# Substitutions in a nanobody designed against methylmalonyl-CoA epimerase

Target, methylmalonyl-CoA epimerase: MEKAEVKSVHEVVLAVKDAEKAVSLYEELFGLKFTLSWELPWEKMRVRAAMIGETQFHIVESTSPDGVIAKFIEKKGEGIHHICFKVKGLKEMIERFKEKGVRLVPENPISVGNVSYIFLHPSSTYGVLIELIEEG

Starting nanobody: QVQLVESGGGLVQSGDSLRLSCTASGRISSFLSMGWYRQAPGKRRELVADIVLGGGTNYADSVKGRFTISRDNTKDTVYLQMNSLKPEDTAVYYCNAHDSYGEDEYWGKGTQVTVSS

Modelled complex:
């Protein structure tokens, strides 16, 4: 019997209007060290990240008013955009979720290199956009 | 609301190539995901290819190695390059997108692809 299971919280993604102000606040309050930084020009995103144990805490700002993060903030305000679970048995997990009526975004897992991932529609999970990721 | 408009369909022969385009009325950089589905007469609509936040892609087994999805922010367009077309690829091809949080889903009206033997 193959055991499909969540192994850890891989990422927590916080969407904000001003990443440097949020980083400064989280450093002051919690002592987090935001030592990682990158941009995703395609997604119009600027990312600052700190490690909390095995979890990457991302503070994300949009670089334009028409990116994913900007549109999220416009509709829902600043807050958690998504939470990513690292899993084993992603394919089996998705099959079980479909049987239970969980909606997926997109319908099947997506691959980049050795990594597979998918989003769960927020209506299935109390309004939280959940990402599942499996590393090969 | 967001409108998705497909183009590039047509009649071709087996072995030919086609490139489909899906142009959005808004910025494609604002979508969590975009993709292509197809529906042949009397069959269920099926996923062909997706591209998702972070650049990850997925392809149906029946098109792997022959079809390629890509996107161009400057034109707000997602493409499906279809090589080595087969009669089995005959279908209406639909563009699909999910908004920035994945909640709202949008569909185009479709473009016909017909592959003759």
């Amino acid at each position: 019997m193959e055991k499909a299971e969540v192994k850890s919280v891989h990422e927590v993604v916080l969407a904000v209007k001003d990443a440097e102000k949020a980083v400064s606040l989280y450093e002051e309050l919690f002592g987090l060290k935001f030592t990682l930084s990158w941009e995703l020009p395609w997604e119009k995103m600027r990312v600052r990240a700190a490690m909390i144990g095995e979890t990457q805490f991302h503070i994300v700002e949009s670089t334009s008013p028409d990116g994913v993060i900007a549109k999220f903030i416009e509709k829902k305000g600043e807050g958690i955009h998504h939470i990513c679970f690292k899993v084993k048995g992603l394919k089996e997990m998705i099959e079980r979720f479909k049987e239970k009526g969980v909606r997926l975004v997109p319908e099947n897992p997506i691959s980049v290199g050795n990594v597979s991932y998918i989003f769960l529609h927020p209506s299935s999970t109390y309004g939280v956009l959940i990402e599942l990721i499996e590393e090969g | 609301q967001v409108q998705l408009v497909e183009s590039g369909g047509g009649l071709v022969q087996s072995g030919d190539s086609l490139r489909l385009s899906c142009t959005a009325s808004g910025r494609i950089s604002s979508f969590l995901s975009m993709g292509w589905y197809r529906q042949a007469p009397g069959k269920r609509r099926e996923l062909v290819a997706d591209i998702v936040l972070g650049g990850g892609t997925n392809y149906a087994d029946s098109v792997k190695g022959r079809f390629t999805i890509s996107r161009d922010n400057t034109k707000d367009t997602v493409y499906l390059q279809m090589n080595s077309l087969k009669p089995e690829d005959t279908a209406v091809y639909y563009c699909n997108a999910h908004d920035s949080y994945g909640e709202d889903e949008y569909w185009g009206k479709g473009t016909q692809v017909t592959v003759s033997s």

The site on the target comprised a largely hydrophobic surface (Val105, Pro106, Ile110, Tyr117, Phe119 and Leu129), a helix bearing Phe72, Lys75 and Lys76, and a patch around Trp42 and Glu43. All three binding loops (CDRs) of the nanobody reached it. Each chain is numbered sequentially, without an antibody convention. Every structure and effect described here comes from computed predictions of the interface, not from measurement.

1. Gly102Leu, in CDR3, was computed to be unfavorable relative to the starting design. Leucine kept glycine's backbone hydrogen bond to target His121 and added packing against Val105, Phe119 and Leu129. However, binder Leu32 and Val52 lost contacts on that surface, suggesting that the new side chain displaced existing packing.

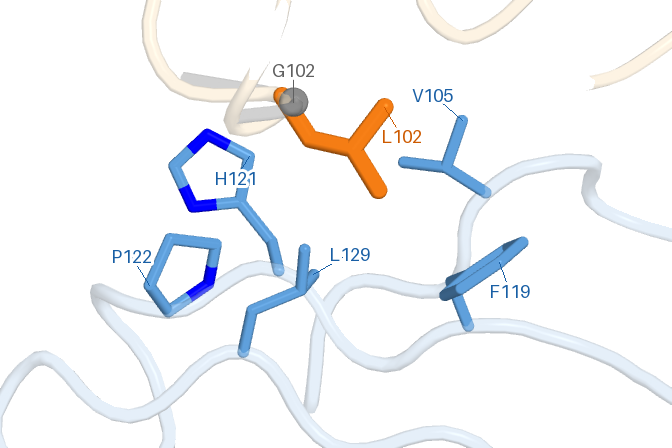
Gly102Leu near target Val105, Phe119, His121 and Leu129, with the old residue gray, the new one orange and the target blue. In every panel, a dashed line is a polar contact in that particular model; only those that persist from model to model count as bonds in the text.

2. Predicted affinity rose with Val52Gln and Gly56Ile in CDR2, and this mutant became the current lead. Glutamine exchanged valine's packing on target Pro106, Ile110 and Phe119 for a hydrogen bond to the Val105 backbone and contact with Tyr117. Isoleucine rested against Tyr117, where glycine had made a backbone hydrogen bond. Neither substitution could be credited separately.

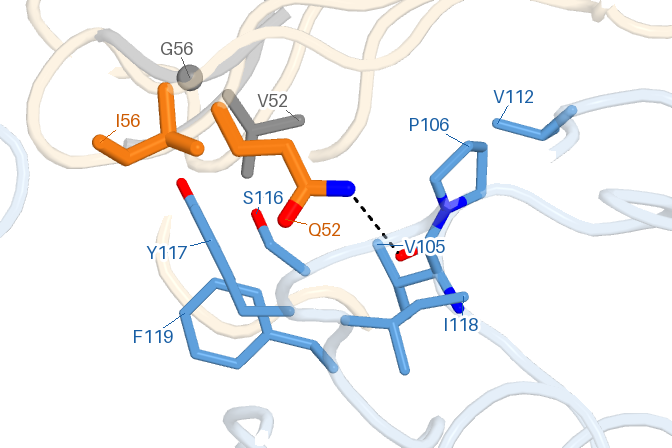
Val52Gln and Gly56Ile with target Val105, Pro106, Tyr117 and Phe119.

3. Glu105Trp, in CDR3, was predicted to bind far more weakly than the current lead. The glutamate had lain near target Glu107, so removing a like charge might have helped, yet the mutant could not be placed reliably. The contacts did not explain this, although tryptophan's bulk may have mattered.

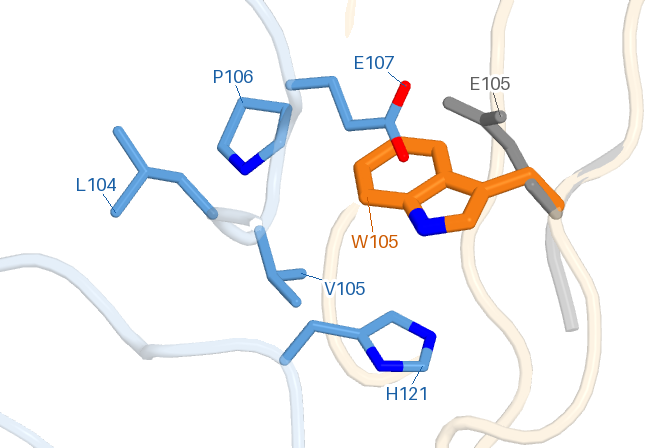
Glu105Trp overlaid on the earlier pose, near target Val105, Glu107 and His121.

4. With Ser30Trp in CDR1 and Asn58Tyr in CDR2, predicted affinity fell sharply. Serine had touched target Lys71 and shared a backbone hydrogen bond with Asp66, while asparagine had lain against Val112. The binding arrangement became uncertain, perhaps because one or both positions lacked room for an aromatic ring.

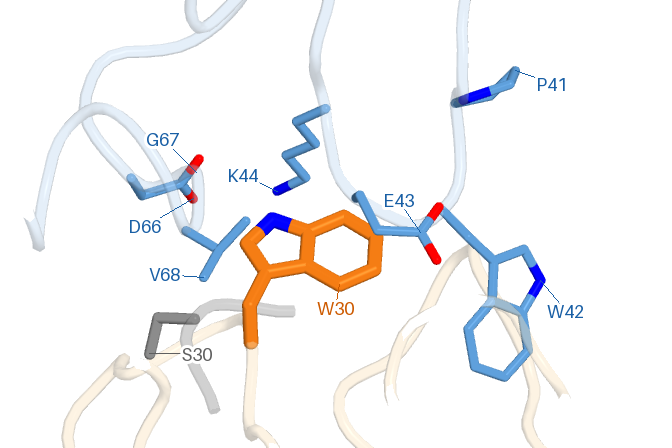
Ser30Trp with target Trp42, Lys44, Asp66 and Val68.

5. Tyr101Trp, in CDR3, decreased predicted affinity. Tryptophan preserved the packing against target Phe72, Lys76, His81, Pro122 and Leu129, but hydrogen-bonded to the backbone of His81 instead of Gly127 and Leu129. The pocket thus appeared to favor tyrosine's hydroxyl over a larger ring.

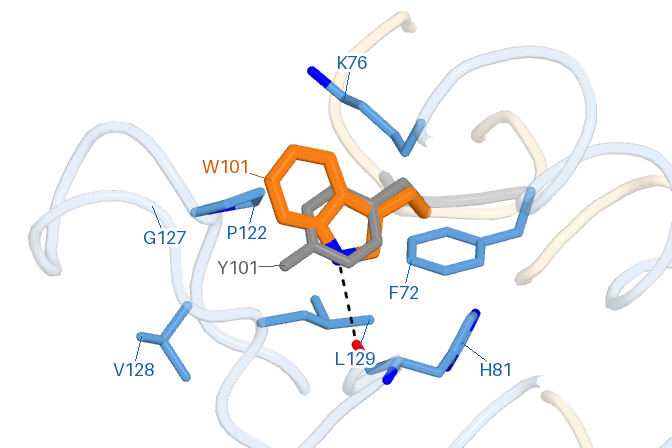
Tyr101Trp among target Phe72, His81, Pro122, Gly127 and Leu129.

6. The CDR2 pair Gln52Val and Thr57Phe was computed to be unfavorable. Valine regained target Phe119 but gave up the hydrogen bond to Val105, and phenylalanine, like threonine before it, found no lasting partner. Binder Leu47 and Leu53 also lost contacts, so the cost could not be assigned to one change.

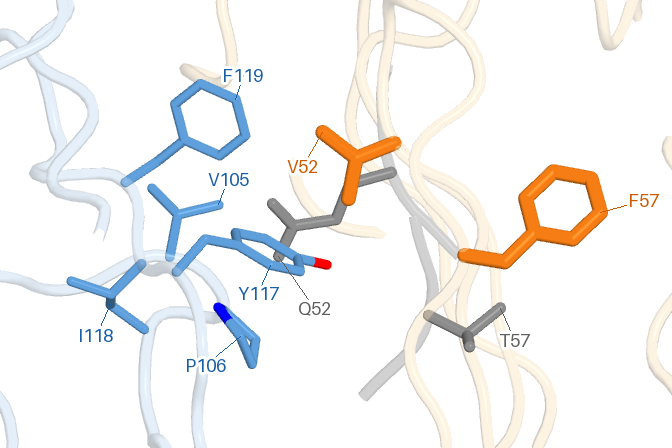
Gln52Val and Thr57Phe with target Val105, Tyr117 and Phe119.

7. Combining Leu32Pro in CDR1 with His98Leu in CDR3 caused a large fall in predicted affinity. Leu32 had covered target Phe119 and Leu129, and binder His98 had met target Val105. No dependable complex emerged. Proline may have removed hydrophobic packing or distorted the loop, but it was not tested alone.

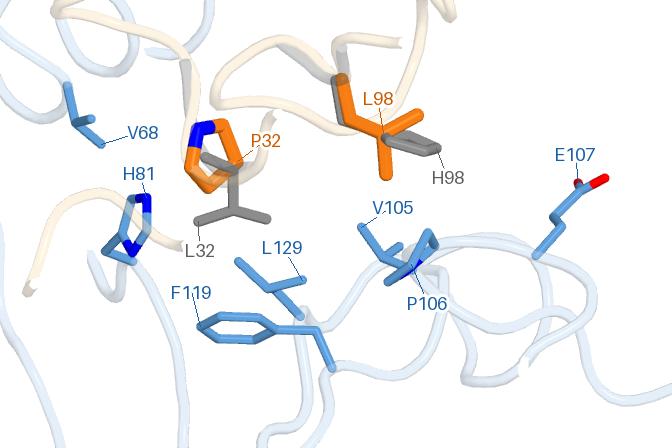
Leu32Pro and His98Leu overlaid on the earlier pose, near target Val105, Phe119 and Leu129.

8. A mutant carrying Ser30Gln, Leu53Tyr and Tyr101Leu, one in each CDR, was predicted to bind much more weakly. Its position on the target was unresolved. Leu53 had fitted against target Glu43, Val68 and Phe119, where tyrosine may have been too large. Leucine at binder position 101 also lacked a hydroxyl to offer the target backbone, another plausible cost.

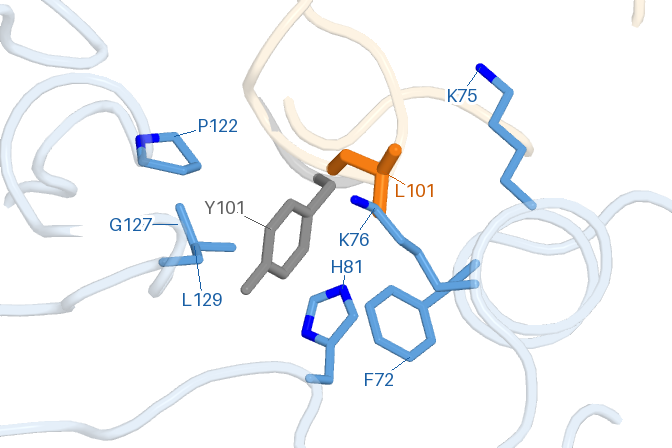
Tyr101Leu with target Phe72, His81, Gly127 and Leu129.

9. Gly102Leu together with Glu105His, both in CDR3, was computed to be strongly unfavorable. Glycine had bonded to target His121 and glutamate had sat near Glu107, but the new contacts could not be established. Any relief of charge repulsion was evidently insufficient in a mutant that also carried the previously unfavorable leucine.

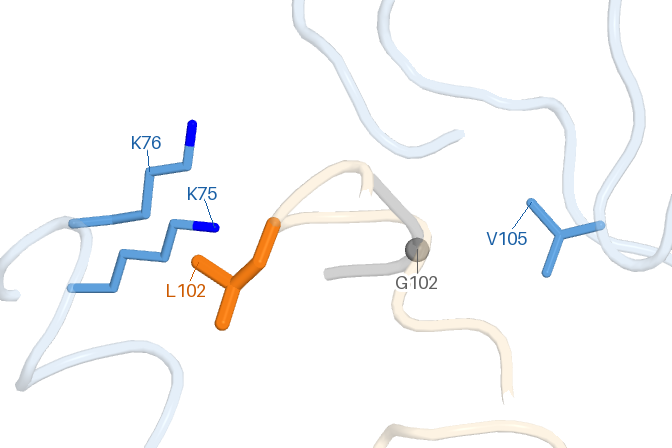
Gly102Leu overlaid on the earlier pose, near target Lys75, Lys76 and Val105.

10. Predicted affinity decreased steeply with Gly102Asn alone, and no reliable binding mode was found. Since both polar and hydrophobic replacements had fared poorly, CDR3 probably needed glycine's small size or backbone freedom where it approached target His121.

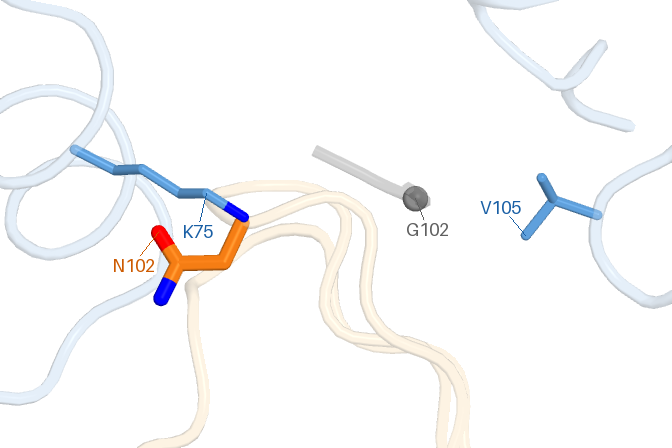
Gly102Asn overlaid on the earlier pose, near target Lys75 and Val105.

11. Glu103Met, in CDR3, was predicted to bind far more weakly. Glutamate had formed salt bridges with target Lys75 and Lys76, besides contacting His121 and Pro122. The mutant's placement was uncertain, but neutral methionine could not have kept those bridges, which suggested that negative charge mattered here.

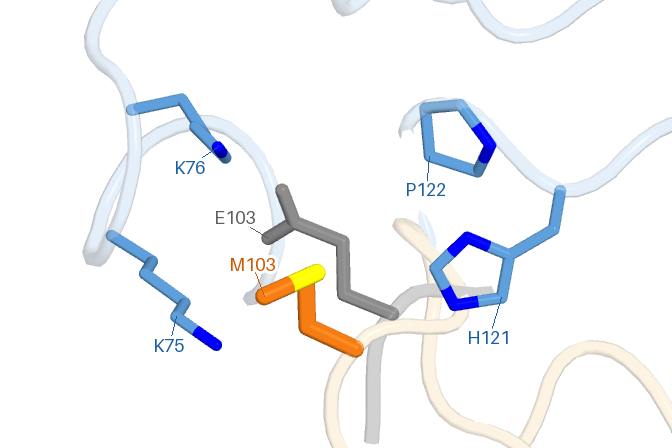
Glu103Met overlaid on the earlier pose, near target Lys75, Lys76, His121 and Pro122.

12. When Leu53Phe in CDR2 was combined with Asp99Lys and Tyr101Ser in CDR3, predicted affinity fell greatly, leaving no trustworthy model of the complex. Lysine reversed the charge that had paired with target Lys75, serine removed the ring beside Phe72 and Pro122, and phenylalanine added bulk near Val68. Any of these could have contributed.

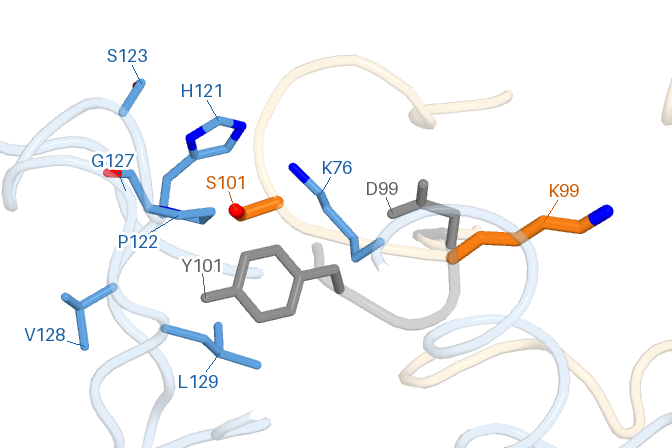
Tyr101Ser and Asp99Lys overlaid on the earlier pose, near target Lys76, Pro122, Gly127 and Leu129.

13. The mutant with Arg27Lys in CDR1 and Asp50Pro and Gln52Val in CDR2 was predicted to bind more tightly and became the current lead. Lysine kept arginine's contact with target Asp66, and proline met Ile110 where aspartate had met Pro106. Valine lost the hydrogen bond to Val105 but packed against Pro106, Ile110, Tyr117 and Phe119. A less polar CDR2 plausibly suited this hydrophobic surface, although mutant 6 showed that restoring valine did not guarantee a gain.

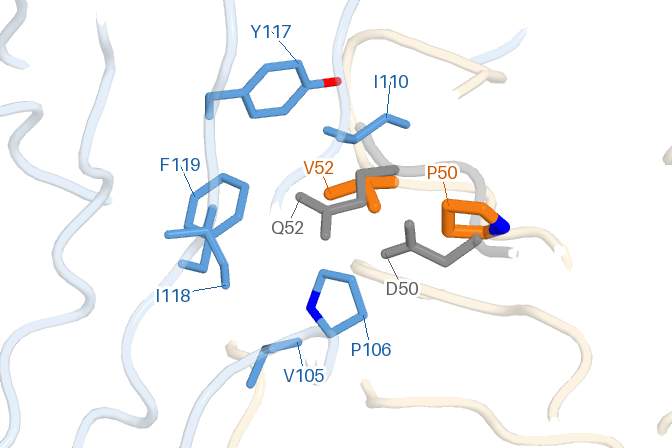
Gln52Val and Asp50Pro with target Pro106, Ile110, Tyr117 and Phe119.

14. Leu32Phe, in CDR1, was computed to be highly unfavorable. The ring retained target Phe119 and Leu129 and also reached His81 and Val105, while binder Leu47 and Leu53 lost contact with target Asn108 and Val68, respectively. Extra bulk may have shifted the nanobody, but the contacts did not account for so large an effect.

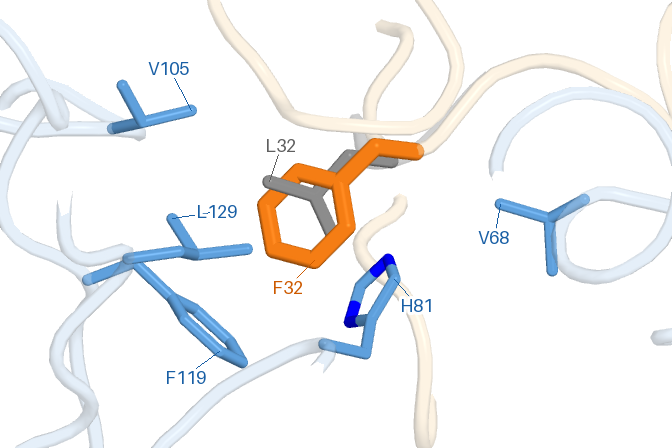
Leu32Phe among target His81, Val105, Phe119 and Leu129.

15. Ile56Gly, in CDR2, increased predicted affinity and was kept. Isoleucine had only grazed target Ile110, whereas glycine recovered its backbone hydrogen bond to Tyr117. Binder Thr57 again paired with the backbone of target Ser111, and binder Pro50 gained contact with target Pro106. Removing the side chain apparently let the loop settle against the target's strands in this background.

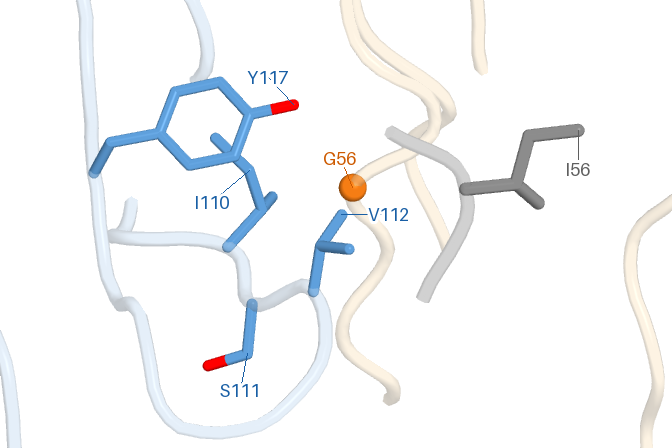
Ile56Gly with target Ile110, Ser111, Val112 and Tyr117.

Mutant 15 was the best design overall: QVQLVESGGGLVQSGDSLRLSCTASGKISSFLSMGWYRQAPGKRRELVAPIVLGGGTNYADSVKGRFTISRDNTKDTVYLQMNSLKPEDTAVYYCNAHDSYGEDEYWGKGTQVTVSS

It was predicted to bind far more tightly than the starting nanobody, with a confidently modelled interface. Positions 52 and 56 had reverted, leaving only Arg27Lys and Asp50Pro, whose effects were never separated.

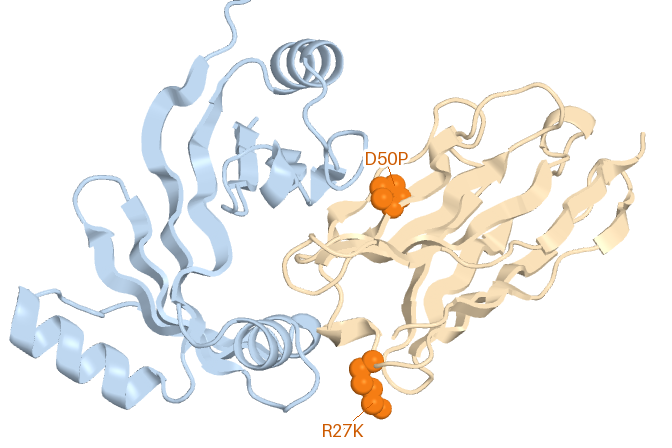
The final complex, with the target pale blue, the binder pale orange and the Arg27Lys and Asp50Pro side chains as orange spheres.

For this target, the predictions favored a CDR3 with Tyr101 to fill a pocket and bond to the target backbone, glycine at 102, and acidic residues at 99, 103 and 104 facing target Lys75 and Lys76. Of those acids, only Glu103 was tested alone. They also favored compact nonpolar side chains at binder positions 32, 50, 52 and 53, accompanied by Gly56 for close backbone contact and Lys27 beside target Asp66. They argued against enlarging Leu32 or Tyr101, adding a side chain at 102, neutralizing Glu103 or placing tryptophan at binder position 105. Every mutant that introduced phenylalanine, tyrosine or tryptophan lost predicted affinity, even when the ring made additional contacts.